The target is an Immunity protein 35 domain-containing protein from Agromyces.

Target sequence: MLTLDEARAAFDRYAAREPLLIEGTLYVHRWYEDDSDYLPVWGAREFYVDDDHSYARWDQRVVFIDKRTGEVRLEFMPDHLDKIDAMTPVDERR

Starting minibinder: MRLKKGKVYRVVLIQVDGVLTEELAVEDVEIDENGVRIYVVRIFGKENETYLHDLPPDTRLVEIVMPNGISYFSKVKSIEVIQ

Predicted structure:
Amino acid sequence: MLTLDEARAAFDRYAAREPLLIEGTLYVHRWYEDDSDYLPVWGAREFYVDDDHSYARWDQRVVFIDKRTGEVRLEFMPDHLDKIDAMTPVDERR
Amino acid sequence: MRLKKGKVYRVVLIQVDGVLTEELAVEDVEIDENGVRIYVVRIFGKENETYLHDLPPDTRLVEIVMPNGISYFSKVKSIEVIQ
């Protein structure tokens, strides 16, 4: 099972290879999980930290990071609302 | 066009794979620290905390907040008053 730090590394590698379509500065606001996957909530730092709503993402894409394999899967969020709503915040050590 | 508290609108929302038509009621209007007008709205048939962001020059986004705090945005294609 991947740790949160390993999932962060997997996301960083994914983001380095695949240009994520965001306005502004790439930022991961929070991590969620269920039994199978991690879910990073990402977008523009300008949106999450500076409260500049003009940087909101509306492409409706998410990634799930498989806890067993580290595979990153790009998905359409409205197809997975029940799964996502059941996910819970990861307890992140600061 | 500004939306008005207490009015009901029909909105067409852009999704990745098509469009969705909803009816929404404007419950309140707020202005954030950057001057962006945000409407507190209620989509008929949904209990989610919902907002409509009026982003100049010509973009409006509907934000739907899930119970666990994750939200997603749909771009407004069209909006018209119905009540």

All structures and effects here come from comparing computer predictions, and none has been measured.

The first design is F73N+K75G. Binder Phe73 lies against the target's Phe47, Ala56, Arg57 and Trp58, with a backbone hydrogen bond to Gln60, while binder Lys75 also touches Trp58. The pair is expected to reduce affinity sharply. No reliable binding pose emerges, plausibly because both mutations remove nonpolar surface around Trp58.

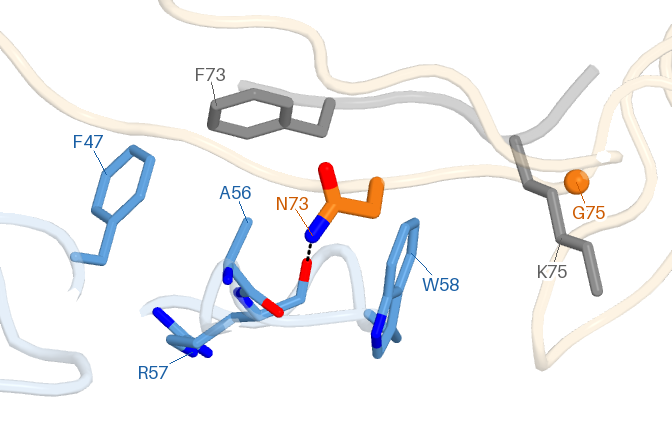
F73N+K75G beside target Phe47, Ala56, Arg57 and Trp58, with old side chains gray, new ones orange and target residues blue. Only one of the repeated predictions is pictured each time, with dashes for its possible hydrogen bonds; the description keeps to bonds found in a majority of the models.

V16M+N34R changes two binder loops: Val16 touches target Phe76, and Asn34 hydrogen-bonds to the backbone of target Asp51. This is expected to be a much weaker binder than the starting design, still the incumbent. Its placement is uncertain, and either mutation could be responsible.

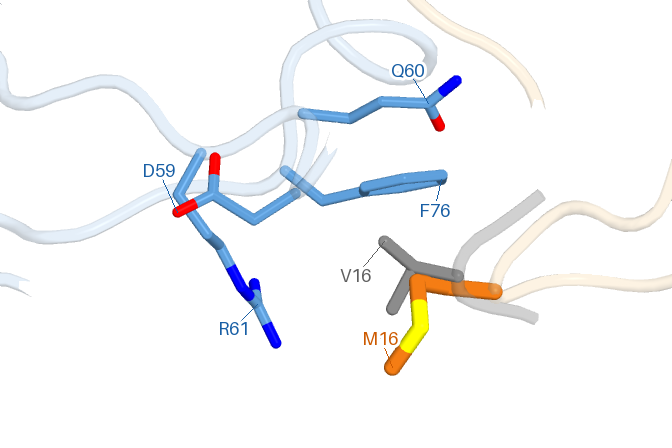
V16M overlaid on the earlier pose, near target Asp59, Gln60, Arg61 and Phe76.

V16L+F73Q alters the binder's contacts with target Phe76 and the Phe47/Trp58 patch. A large drop in affinity is expected. The complex is poorly defined, though a flexible, polar glutamine may be a poor substitute for a ring among aromatic neighbors.

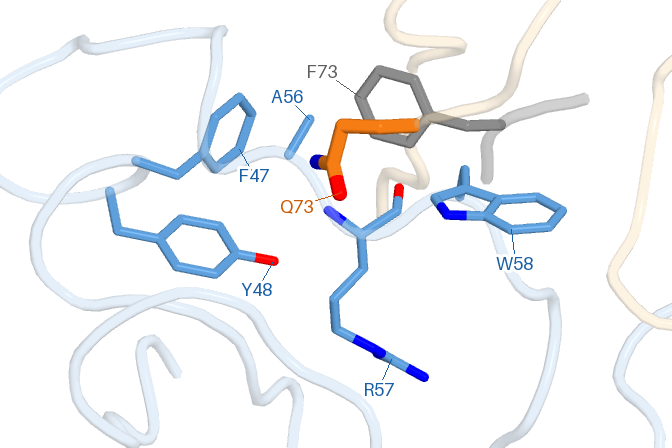
F73Q with target Phe47, Tyr48, Ala56, Arg57 and Trp58.

In D17E+N34D+L55R, binder Asp17 starts out grazing target Phe76, Asn34 bonds to target Asp51, and Leu55 rests on target His53 and Ser54. The design is expected to be a weaker binder. Glu17 and Asp34 find no lasting partner and Arg55 keeps only His53, although binder Ile14 and Val16 gain target Trp58 and Asp59, respectively. Replacing a hydrogen bond with a negative charge near Asp51 may contribute.

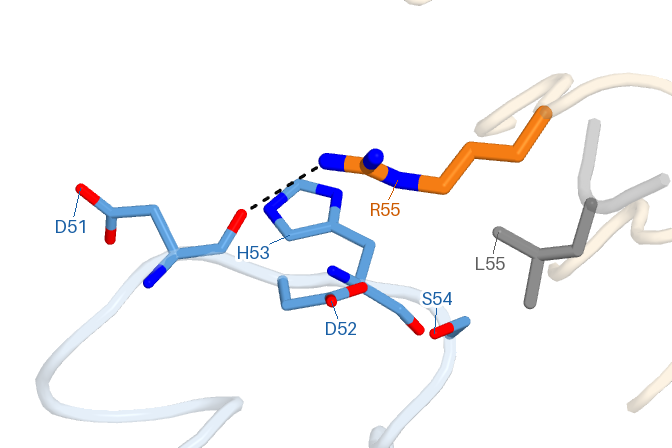
L55R with target Asp51, Asp52, His53 and Ser54.

V16I+D17E+L61F enlarges binder Val16 and Asp17, both near target Phe76, and Leu61, a strand residue against target Trp58. Together they are expected to reduce affinity greatly. Crowding is possible, but there is no trustworthy pose in which to check it.

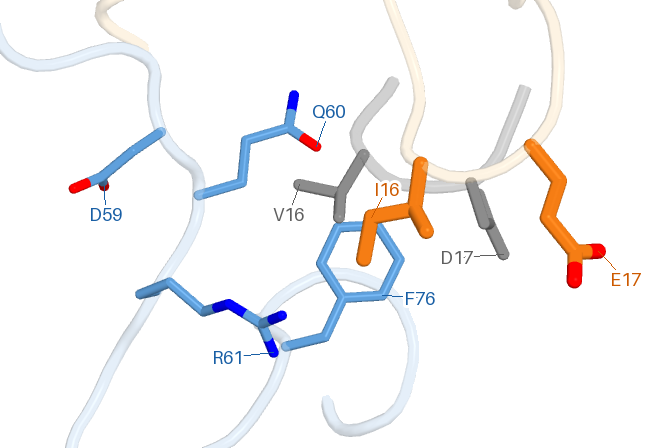
V16I+D17E overlaid on the earlier pose, near target Asp59, Gln60, Arg61 and Phe76.

E33K+I38A reverses the charge of binder Glu33, close to the likewise negative target Asp51, and trims Ile38, which skims target His53. Expected affinity is essentially unchanged, so the incumbent stays. Lys33 touches Asp51 without a salt bridge, Ala38 has no stable contact, and the binder's own His53 stops packing against target His53. These edge contacts may matter little, or their effects may cancel.

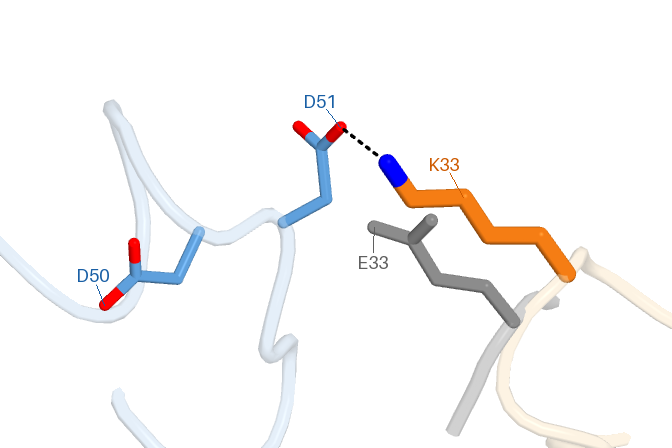
E33K with target Asp50 and Asp51.

K7N+K75R replaces binder Lys7, which has no regular target partner, and Lys75, which lies on target Trp58. The result is expected to be a far weaker binder, and it has no convincing pose. Arginine's broad tip may fit badly at Trp58, though K7N could instead affect the binder's fold.

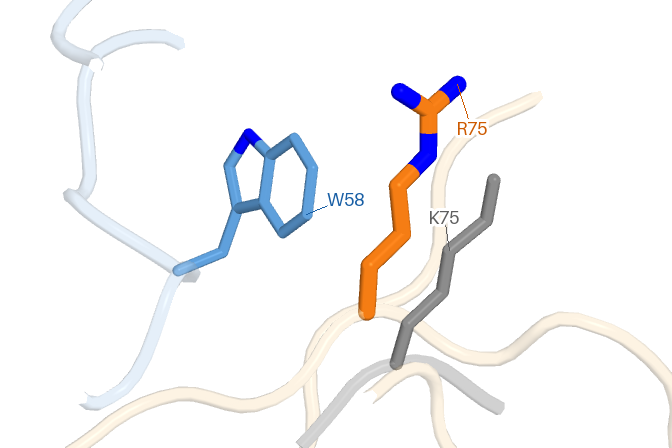
K75R with target Trp58.

L61V+F73W shrinks binder Leu61 and enlarges Phe73, both neighbors of target Trp58. This is expected to reduce affinity severely. The binder cannot be placed with confidence, so I can only suggest that the indole is too large or that valine leaves a gap.

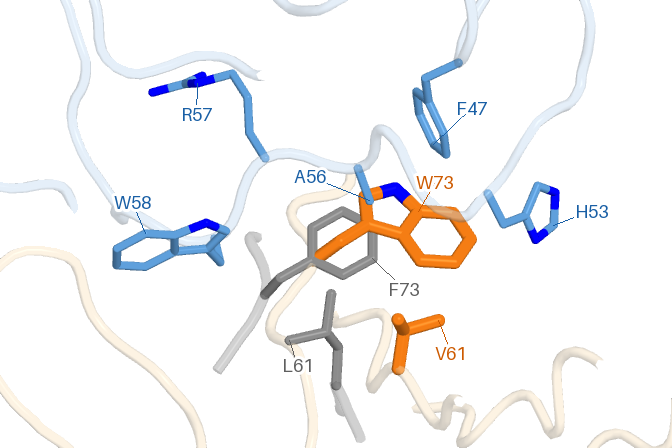
L61V+F73W with target Phe47, His53, Ala56, Arg57 and Trp58.

Q15R+V16I+L61F revisits binder Val16 on target Phe76 and Leu61 on target Trp58, adding Gln15, which brushes target Gln60, Phe76 and Pro78. Much weaker binding is expected, and the pose is unresolved. V16I+L61F has now fared badly with different partners, which casts suspicion on the pair without separating its members.

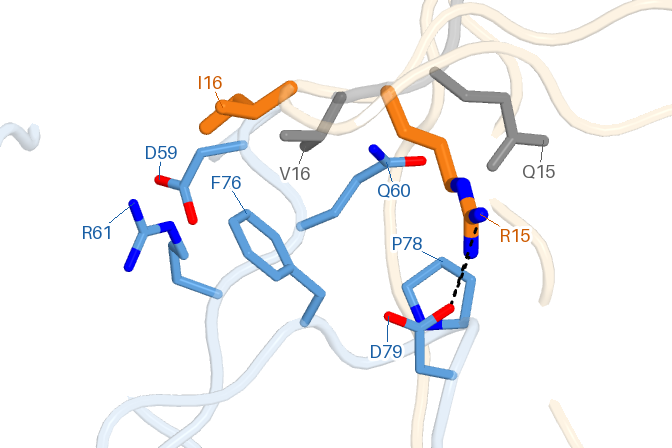
Q15R+V16I with target Asp59, Gln60, Arg61, Phe76, Pro78 and Asp79.

I38Y+P67K changes binder Ile38, at the fringe of target His53, and Pro67, a loop residue against target Asp85. It is expected to enhance affinity and becomes the incumbent. Lys67 keeps the Asp85 contact and adds a backbone hydrogen bond to it, while Tyr38 makes no lasting contact. Binder Phe73 gains target His53, but the bond between the two His53 residues goes, as does binder Leu55's contact with target Ser54. Proline has no backbone NH to donate, so supplying one beside a carboxylate is a plausible source of the gain.

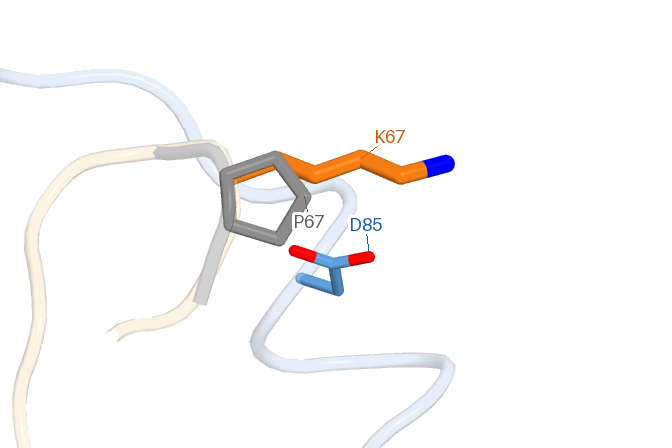
P67K with target Asp85.

On that background comes Q15N+G69I+I70Y. Binder Gln15 now hydrogen-bonds to target Gln60, Gly69 lightly meets target Tyr32, and Ile70 sits on target Tyr32 and Val41. The design is expected to be a much weaker binder. No dependable pose results, perhaps because the added bulk cannot fit beside Tyr32 or the shorter Asn15 misses Gln60.

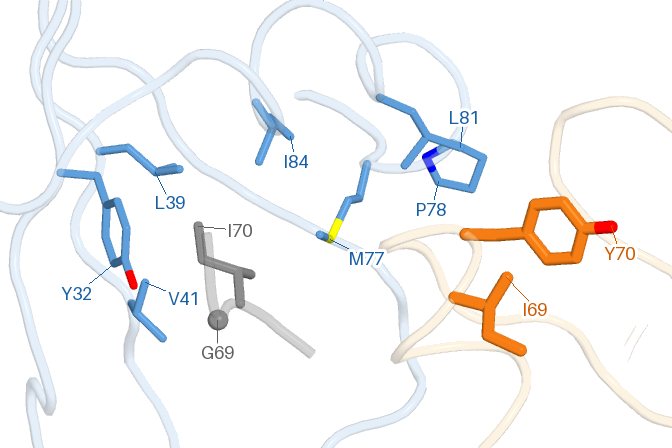
G69I+I70Y overlaid on the earlier pose, near target Tyr32, Leu39, Val41, Met77, Pro78, Leu81 and Ile84.

N48F+F73H pairs binder Asn48, a strand residue without a steady partner, with Phe73, currently against target Phe47, His53, Ala56 and Trp58 and backbone-bonded to Gln60. This is expected to be a stronger binder, and both mutations carry forward. His73 retains only Phe47 and Ala56, but Phe48 reaches Leu81 on a target helix, and binder Phe44 settles onto target Pro78 and Leu81. Binder Tyr72 leaves Leu81, and Val16 trades target Phe76 for Leu21. New hydrophobic cover on the helix probably outweighs the thinner contact at position 73.

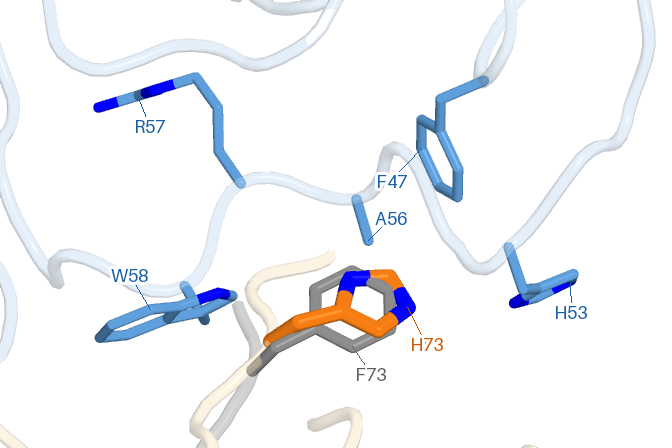
F73H with target Phe47, His53, Ala56, Arg57 and Trp58.

I14W+Q15S+H73F changes binder Ile14 on target Trp58, Gln15 bonded to target Gln60, and His73 on target Phe47 and Ala56. The combination is expected to enhance affinity and takes over as incumbent. Trp14 holds Trp58 and adds a backbone hydrogen bond to Gln60, Ser15 keeps its Gln60 bond, and Phe73 regains target His53. Binder Val16 and Leu20 pick up target Arg61 and Gln60, respectively. A closer fit along this target loop seems likely, though no single mutation can be credited.

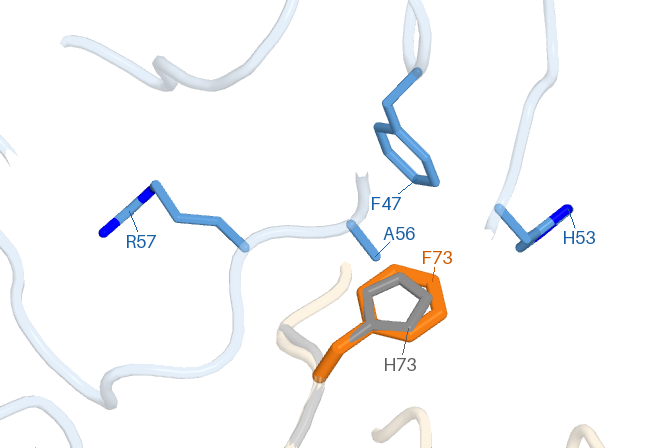
H73F with target Phe47, His53, Ala56 and Arg57.

D17Y+L20F replaces binder Asp17, now salt-bridged to target Arg61, and Leu20, which touches target Gln60 and Phe76. Affinity is expected to fall steeply. Tyr17 meets Phe76, Phe20 loses contact, and binder Trp14 and Ser15 lose their bonds to Gln60. Removing the charge pair while adding bulk seems to unseat this segment.

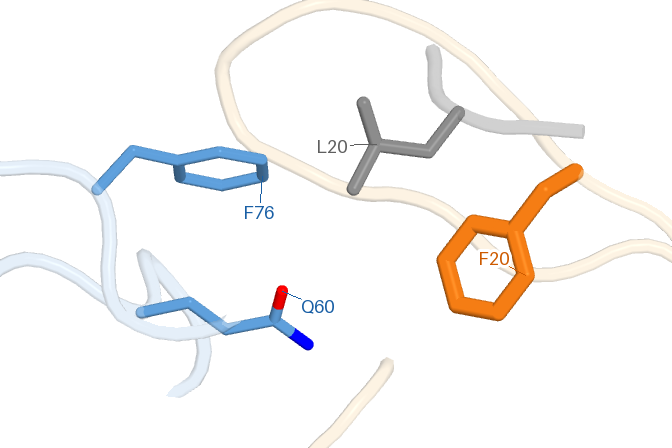
L20F with target Gln60 and Phe76.

In K46W+K75V, binder Lys46 initially lies along target Leu81 and forms salt bridges with Asp82 and Asp85, while Lys75 touches target Trp58. A far weaker binder is expected. Val75 still reaches Trp58, but Trp46 has no stable contact, and the bonds from binder Trp14 and Ser15 to target Gln60 disappear. Losing Lys46 is the likelier cause, since its greasy stem and positive tip match a helix bearing both leucine and acidic residues.

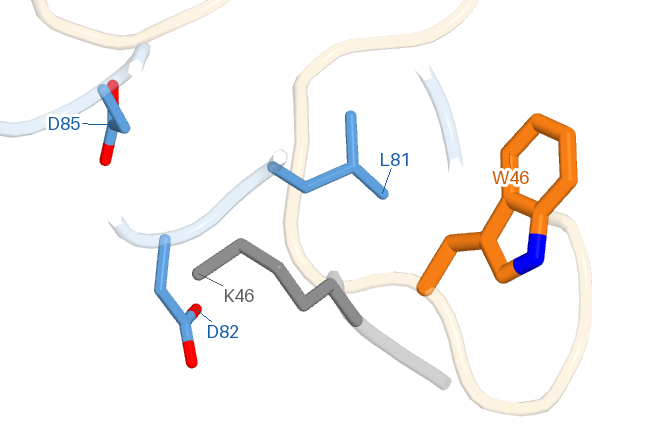
K46W with target Leu81, Asp82 and Asp85.

F48M+N68W+Y72W involves binder Phe48 on target Leu81, Tyr72 on target Val62, Met77 and Ile84, and Asn68, which hydrogen-bonds to target Tyr32 and the backbone of Ile84 and Met87. These mutations are expected to reduce affinity drastically. The binder shifts, and none of the new residues holds a contact. The tryptophans may simply be too big for these sites.

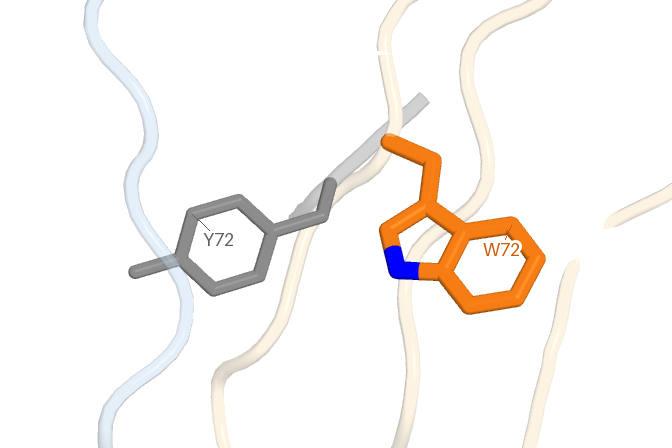
Y72W with the old binder overlaid on the new pose and no target residue near enough to draw.

V16N+L20I+N68W changes binder Val16, against target Leu21, Asp59 and Arg61, along with Leu20 on target Gln60 and Phe76 and the same hydrogen-bonding Asn68. It is expected to be a much weaker binder than the incumbent. Asn16 keeps only Arg61, and Ile20 only Phe76. Trp68 retains the backbone bond to target Tyr32 and touches Thr88 and Pro89, but loses the bonds to Ile84 and Met87. Its new packing probably cannot make up for these losses.

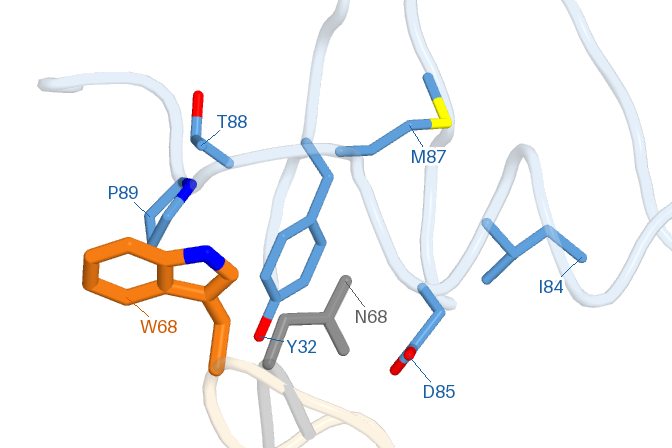
N68W with target Tyr32, Ile84, Asp85, Met87, Thr88 and Pro89.

The best design overall carries I14W+Q15S+I38Y+N48F+P67K, with Phe73 restored. Its interface is confidently modelled, and it is expected to be a much stronger binder than the start.

Final sequence: MRLKKGKVYRVVLWSVDGVLTEELAVEDVEIDENGVRYYVVRIFGKEFETYLHDLPPDTRLVEIVMKNGISYFSKVKSIEVIQ

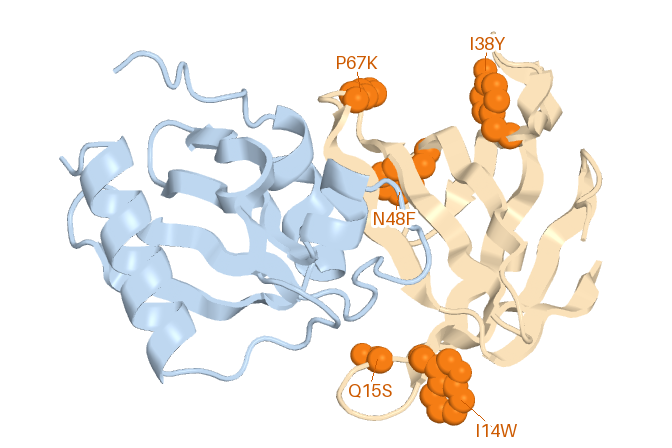
The final complex, with the target pale blue, the binder pale orange and side chains that differ from the start as orange spheres.

The predictions favor a binder that covers both the target loop around Trp58 and the helix around Leu81, although every preference is inferred from grouped mutations. At the loop, they favor binder Trp14 and Lys75 against Trp58, a hydrogen-bonding residue at 15 for Gln60, compact Val16 and Leu20, and acidic Asp17 opposite Arg61. Binder position 73 suits a modest ring against target Phe47 and Ala56, with phenylalanine in the best design and histidine tolerated.

At the helix, they favor hydrophobic binder Phe44, Phe48 and Met66 around Leu81, Tyr72 against Met77 and Ile84, positive Lys46 for Asp82 and Asp85, and a free backbone NH at 67. Nearby, binder Asn68 offers a small amide to the target backbone, and Ile70 covers target Tyr32 and Val41. They disfavor combinations that remove the salt bridges, replace binder Val16 or Lys75, put an amide or tryptophan at 73, or add bulk at 68 to 70 or 72.